# Editing a nanobody against a DUF4174 protein

The target is a DUF4174 domain-containing protein from Ferruginibacter sp.

Target sequence: MNQMIFFSTMIVCLSGIVSSDTDKRQLLLFTQNKDTGLAEKQLAIWTEAQAEMQERDLTITVIAGNELLYKKYKVDSQTDFTVILLGKDGIEKLRTQNLLTANKLFALIDAMPMRRQEMRKKEKNQ

Starting nanobody, numbered sequentially: DVQLQASGGGSVQAGGSLRLSCVASQNISNLNFMGWYRQVPGSQRERVALIFQQSMLYAGSVEGRFTISRDNAKNSIYLQMNNLKPEDSAVYYCRAYGGGDYWGQGTQVTVSS

Backbone model:
């Protein structure tokens, strides 16, 4: 049973065009069955910050045992735990084999040009 | 607080099947992840299966043989265990996380060859 999430290039395959843009930022959690509970700790951290995550348009995908995705993102299959952040443009913004705290995640996102534009738009709509 | 009650363990011959159940005292639709873990005396507890939103994660040793599922109407999760092997013998625990980290009582699974 595979926990597989496609980053949809399916529109591209049908028409020969790849779209990597999305209205969501993506957190990819790569984990192995031998990890010492890091996946659970990481999911708990993000769960406790769910409102702030939603406000930043974040989604979470857990990946295990999917050779295609490991190869696509160049994740070492011998590593127990890897977190990758993709921006709304589909470009990798962060990669770590350590727990990613909510504070570090939000600080990184809030410094991005697209995020700053989003925040300015919210200020104008006040 | 969420209270979890695990059941469904027992003794079975190799190749057999068991279905574990874990009933939560509160609505599980508010829980963020749930899972099954197992422990053999003298070893660390290991993850068997985890469900997070619509994603399921399995230990490599049980992939293809075990299936985790969730029934929100019954506030329950299940572990269907098929083609059981002696190395699957352990105490099985259910776990839930959502505003706290909750563990059920263990249920013993014994697989004889």

All structures and changes in binding described here are predictions, not measurements.

## CDR2 and its neighbors in CDR1

Problem: What does L50K do in the binder's CDR2?

Solution: Computed binding goes down sharply. Leu50 only grazes target Leu43, and with lysine no reliable pose emerges. A charge may be hard to accommodate beside that hydrophobic residue.

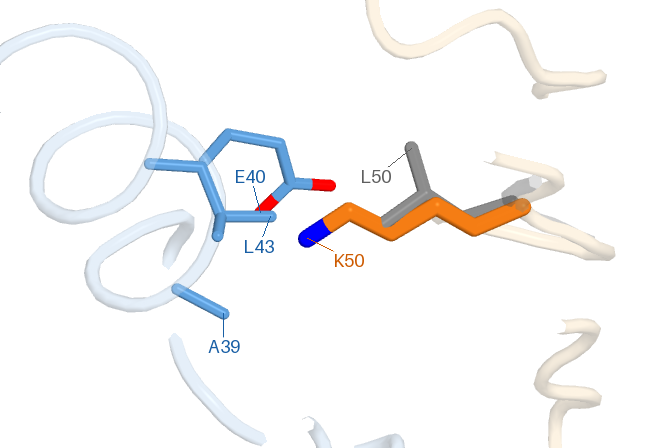
L50K overlaid on the earlier pose near Ala39, Glu40 and Leu43, with the old side chain gray, the new one orange and target residues blue. Each close-up shows one of several predicted models, with close polar atoms joined by dashes; only those that persist from model to model count as bonds in the text.

Problem: How does L57H fare, further along CDR2?

Solution: Predicted binding is about the same. Leucine rests on target Ala64, whereas histidine lies against Val62 and hydrogen-bonds to its backbone. The exchange appears roughly even, and the baseline stays.

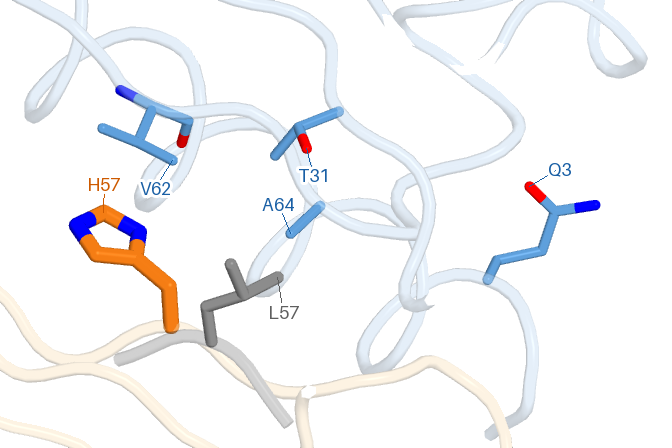
L57H with target Thr31, Val62 and Ala64.

Problem: What follows from F52P, also in CDR2?

Solution: The variant is a poorer predicted binder. Phe52 spans target Leu43 and Ile60, while proline reaches only Leu43, in a different pose. The aromatic ring probably bridges helix and strand in a way proline cannot.

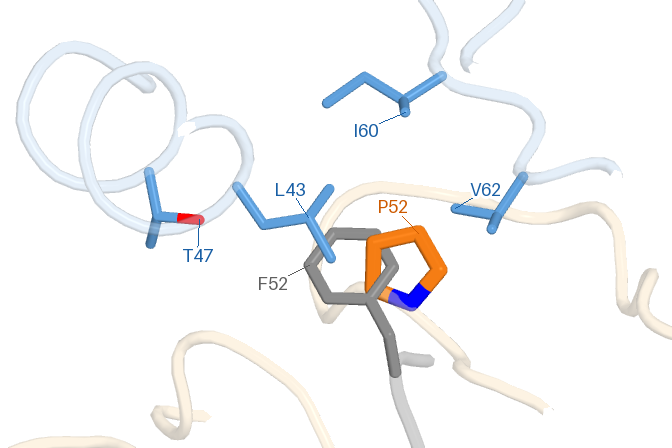
F52P with target Leu43, Ile60 and Val62.

Problem: What happens when M34V in CDR1 accompanies L57A?

Solution: The calculation favors the pair, which becomes the baseline. Binder residue 34 has no lasting target contact in either form, while residue 57 moves from target Ala64 to Val62. The framework also gains hydrogen bonds to a target loop: Arg45 to Asp35, and Glu46 and Arg47 to Asn33. Neither edit can be credited alone.

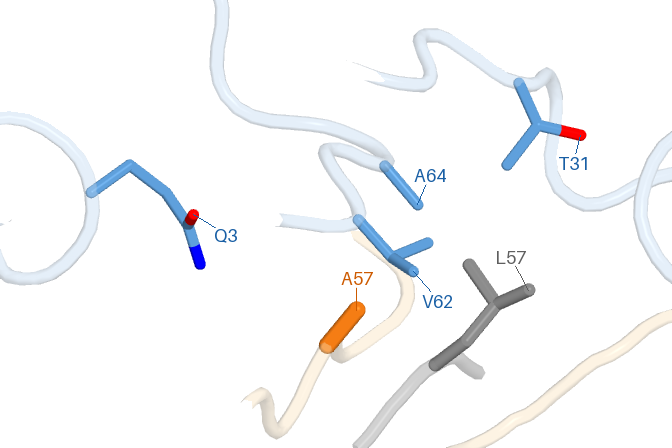
L57A with target Thr31, Val62 and Ala64.

Problem: What is the effect of N32G in CDR1?

Solution: The modelled interaction gets stronger, and the edit joins the baseline. Asn32's hydrogen bond to target Gln50 disappears, and glycine just brushes Thr47, but binder Tyr97 now packs against Thr47. Removing the side chain may let the binder settle better on this helix.

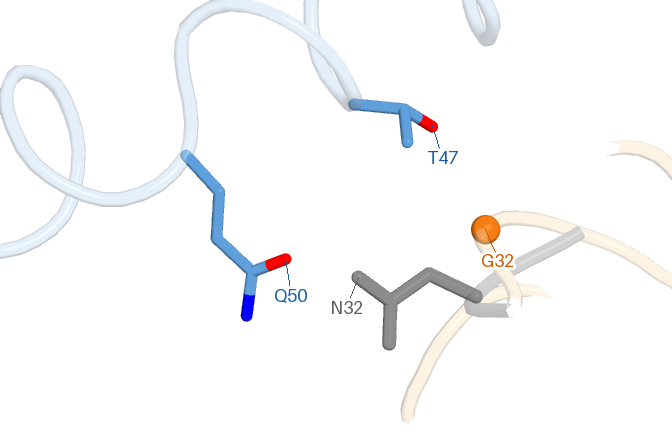
N32G with target Thr47 and Gln50.

Problem: How does A57I compare with the baseline?

Solution: Computed binding goes up, and isoleucine is carried forward. Alanine contacts only target Val62, whereas isoleucine covers Val62, Ile63 and Ala64. Binder Phe52 and Ser55 also gain packing on Val62, and Leu50 on Glu40, though Arg47 loses a hydrogen bond to target Thr31. The branched hydrophobic side chain seems to seat CDR2 more fully along the strand.

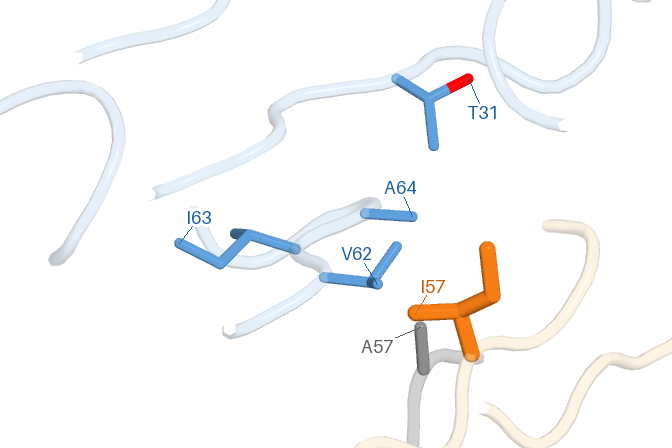
A57I with target Val62, Ile63 and Ala64.

## The target's strand and helix

Problem: What does S55N do in CDR2?

Solution: The calculation sees little difference, so the baseline stands. Ser55 lies against target Val62 and hydrogen-bonds to its backbone. Asparagine keeps both contacts, adds a bond to the Ile60 backbone and touches Thr61. Either small polar residue appears to suit the strand edge.

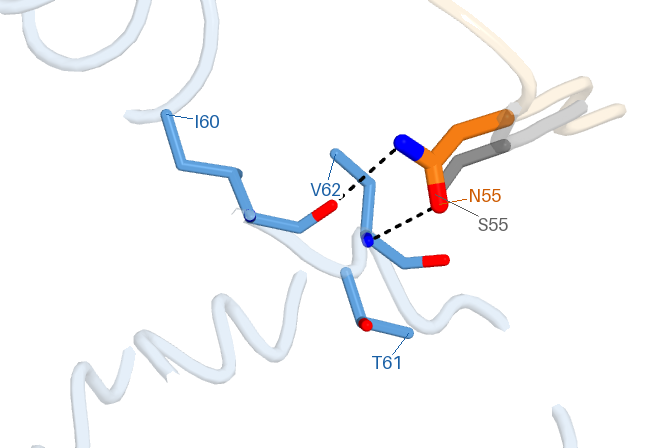
S55N with target Ile60, Thr61 and Val62.

Problem: How do Y97I and G99P fare together in CDR3?

Solution: They are strongly disfavored by the calculation. Tyr97 covers target Ala44, Thr47 and Glu48 and hydrogen-bonds to Glu48, while isoleucine reaches Glu40 and Ala44 instead. Proline loses Gly99's faint contact with Glu48, and binder Leu50 and Ser55 lose contacts too. The missing tyrosine is a plausible cause, but proline may also distort the loop.

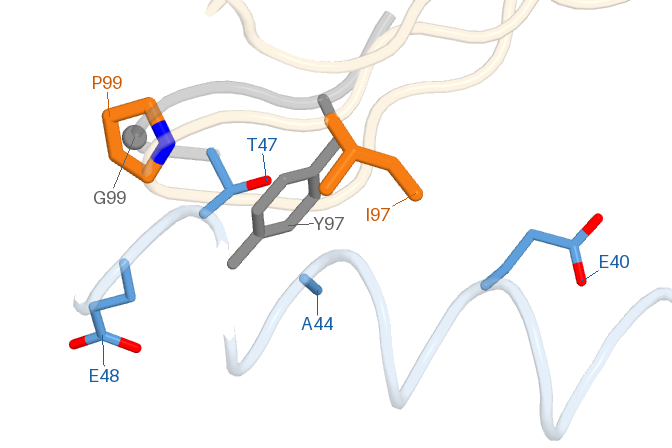
Y97I and G99P with target Glu40, Ala44, Thr47 and Glu48.

Problem: What comes of pairing S55N with M56L?

Solution: Computed binding hardly moves, and neither edit is kept. Asn55 again bonds to the backbone of target Ile60 and Val62, while binder residue 56 makes no steady contact either way. Binder Phe33 gains target Ala44, but Phe52 loses Val62 and Ile57 loses Ala64, perhaps balancing the gains.

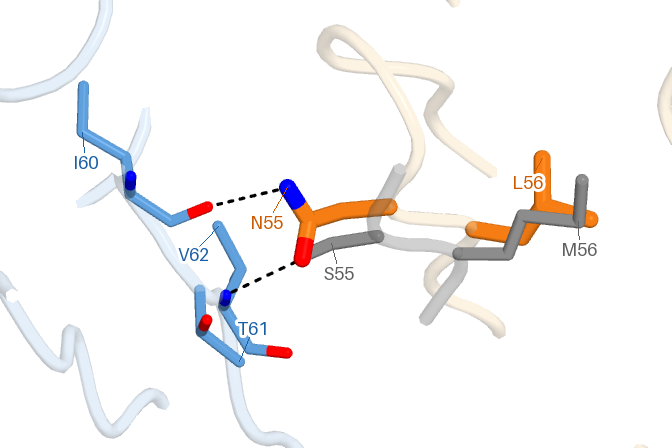
S55N and M56L with target Ile60, Thr61 and Val62.

Problem: What is the result of F33E in CDR1?

Solution: This is a much poorer predicted binder. Phe33 sits against target Glu40 and Leu43, and the glutamate variant has no dependable pose. The edit removes a broad nonpolar face and would put a negative charge near Glu40, both likely costs.

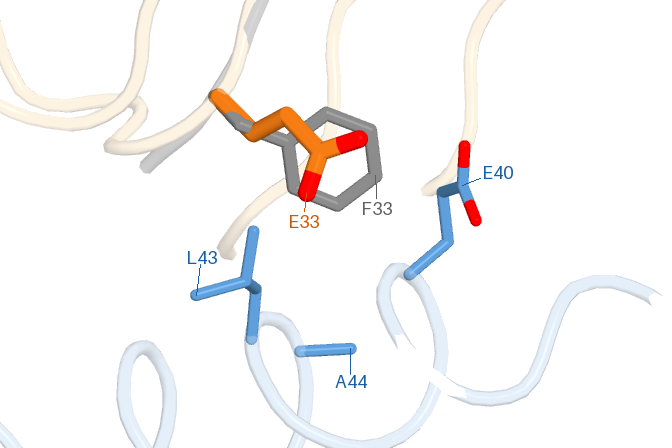
F33E overlaid on the earlier pose near target Glu40, Leu43 and Ala44.

Problem: What do R95K and Y97V do to CDR3?

Solution: The modelled interaction gets far weaker. Arg95 packs against target Glu40, which lysine scarcely reaches. Valine only skims Ala44, giving up Tyr97's contacts with Thr47 and Glu48. Both replacements may be too small to cover the helix, though their effects cannot be separated.

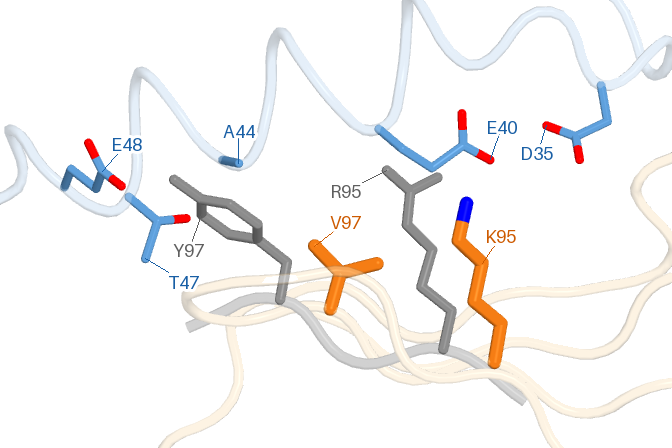
R95K and Y97V with target Glu40, Ala44, Thr47 and Glu48.

## Along CDR2

Problem: How does the binder respond to Y58K?

Solution: Computed binding falls steeply. Tyr58 has only glancing contact with target Asn33 and Ala64, and lysine has no steady contact. So small a change at the interface does not explain the drop.

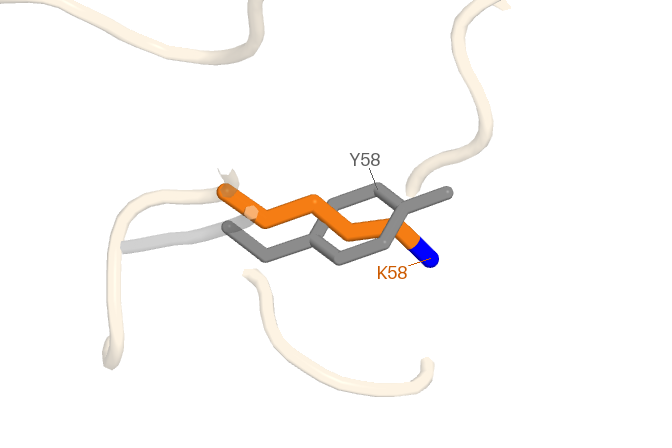
Y58K, with no target residue close enough to be drawn.

Problem: And what about Y58W?

Solution: The calculation disfavors it, though less than lysine. Tryptophan brushes target Asn33 but not Ala64, so the contacts again say little. One possibility is that tyrosine supports the binder's own structure, and another aromatic ring only partly substitutes.

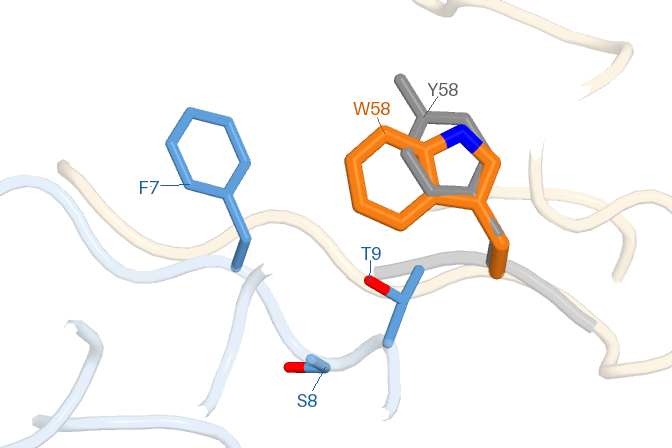
Y58W with target Phe7, Ser8 and Thr9, the old binder overlaid on the new pose.

Problem: What happens with S55I?

Solution: Predicted binding goes down a long way. Isoleucine cannot make serine's side-chain hydrogen bond to the target Val62 backbone, and it only grazes Ile60, Thr61 and Val62. Binder Phe52 also loses Val62. Since asparagine is tolerated, this position probably needs a polar partner for the exposed backbone.

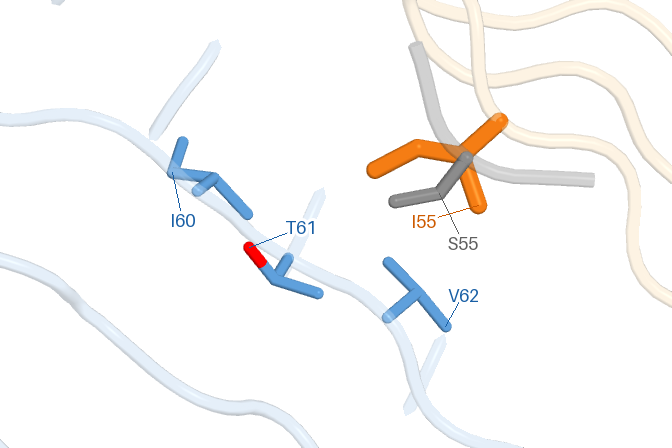
S55I with target Ile60, Thr61 and Val62.

Problem: How does L50R fare?

Solution: It is heavily disfavored by the calculation. In the baseline, Leu50 packs against target Glu40 and Leu43. Arginine forms a salt bridge with Glu40, as binder Arg95 now does, but leaves Leu43. The pose shifts, and binder Phe52 and Ser55 come away from target Val62. Together with L50K, this suggests that nonpolar packing matters more here than a complementary charge.

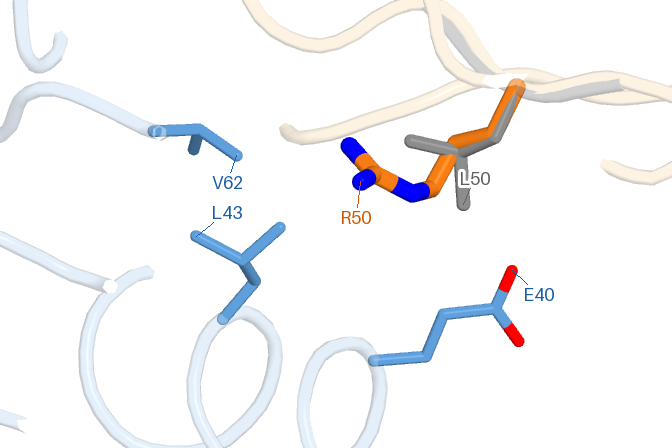
L50R with target Glu40, Leu43 and Val62, the old binder overlaid on the new pose.

## Across the three CDRs

Problem: What does S55N do alongside G98K in CDR3?

Solution: The modelled interaction is essentially unchanged, as is the baseline. Asn55 repeats its bonds to the target's Ile60 and Val62 backbone. Binder residue 98 has no lasting target contact as glycine or lysine, which may be why the charge is tolerated.

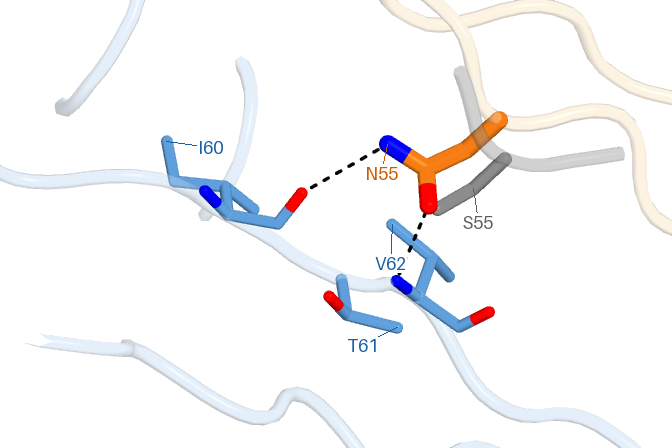
S55N with target Ile60, Thr61 and Val62.

Problem: What follows when F52L is combined with Y97I?

Solution: The result is a far poorer predicted binder. Leu52 keeps target Leu43 and Ile60 but loses Val62, and Ile97 retains none of tyrosine's helix contacts. The pose shifts, and binder Ser55 loses its hydrogen bond to Val62. Two aromatic rings go at once, so the cost cannot be assigned to either.

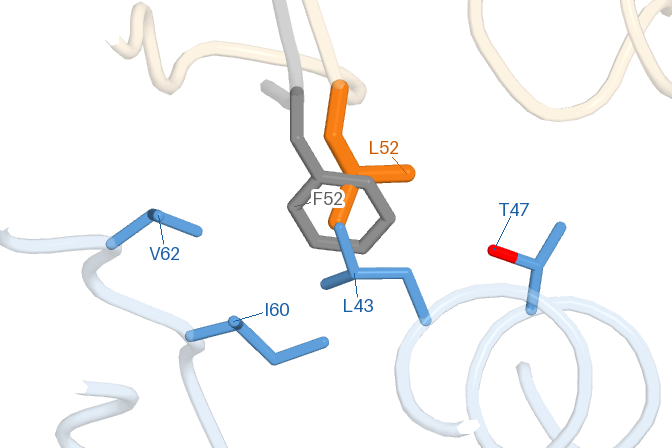
F52L with target Leu43, Ile60 and Val62.

Problem: What does F33I do in CDR1?

Solution: Computed binding drops sharply. Where phenylalanine contacts target Glu40 and Leu43, isoleucine contacts Leu43 and Ala44. The pose shifts, with binder Leu50 losing Leu43, Phe52 losing Val62 and Ser55 losing its hydrogen bond. Hydrophobicity alone seems insufficient, so the ring's flat shape probably matters.

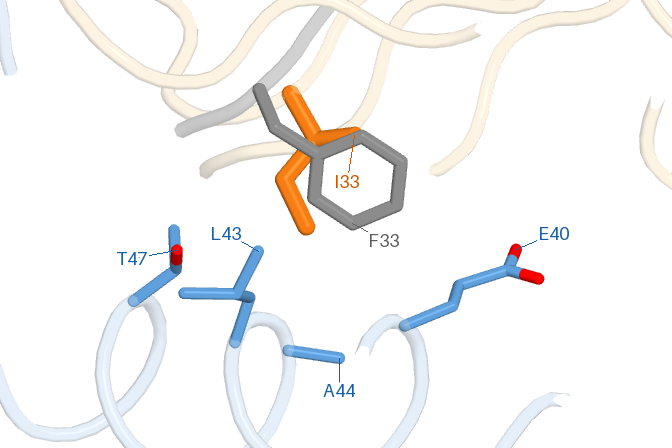
F33I with target Glu40, Leu43 and Ala44.

Problem: How does R95L fare in CDR3?

Solution: The modelled interaction gets weaker. Arg95 lies against target Glu40, while leucine makes no steady target contact. Arginine's reach and its positive charge near the acidic residue may both contribute.

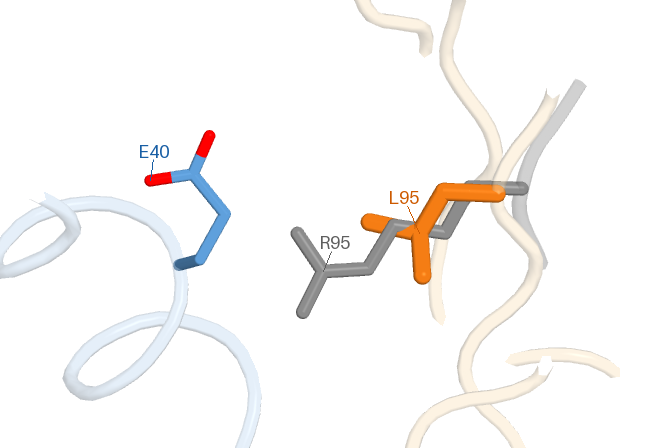
R95L with target Glu40.

## The whole interface

The best design is the baseline from round 6, which differs from the start by N32G, M34V and L57I. It is a far better predicted binder, and its interface is modelled with confidence.

Final nanobody: DVQLQASGGGSVQAGGSLRLSCVASQNISNLGFVGWYRQVPGSQRERVALIFQQSMIYAGSVEGRFTISRDNAKNSIYLQMNNLKPEDSAVYYCRAYGGGDYWGQGTQVTVSS

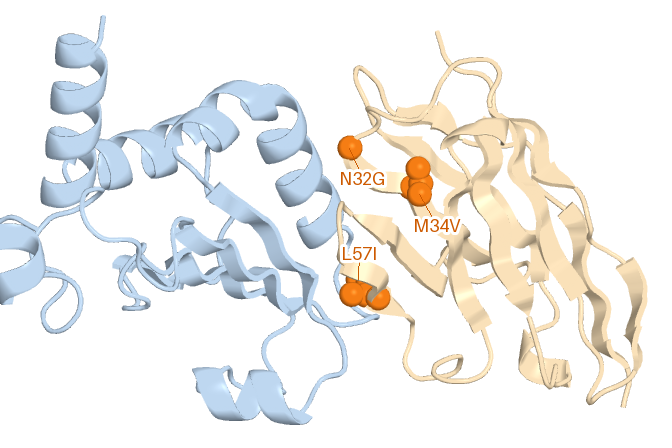
The final complex, with the target pale blue, the binder pale orange and the side chains that differ from the start as orange spheres.

The predictions favor a binder that covers both the target helix from Glu40 to Glu48 and the strand from Ile60 to Ile63. On the helix, they favor aromatic Phe33 and nonpolar Leu50 against target Glu40 and Leu43, with tiny Gly32 nearby. Binder Arg95 is preferred to leucine beside Glu40, which also takes a hydrogen bond from framework Tyr37 and a salt bridge from Arg47, two positions left untested. Binder Tyr97 covers target Ala44, Thr47 and Glu48 and looks worth keeping, although it is only ever replaced alongside another edit.

Toward the strand, the predictions favor the binder's Phe52 ring bridging from the helix, a small polar serine or asparagine at 55 to bond with the target backbone, and hydrophobic isoleucine at 57. They also favor keeping binder Tyr58, despite its faint contacts.

The changes to avoid, by these calculations, are a positive charge at binder position 50, an acidic or aliphatic replacement at 33, proline at 52, a bulky nonpolar residue at 55, and lysine or tryptophan at 58. An added hydrogen bond or salt bridge does not by itself improve predicted binding, especially when it displaces the packing around target Leu43 and Val62.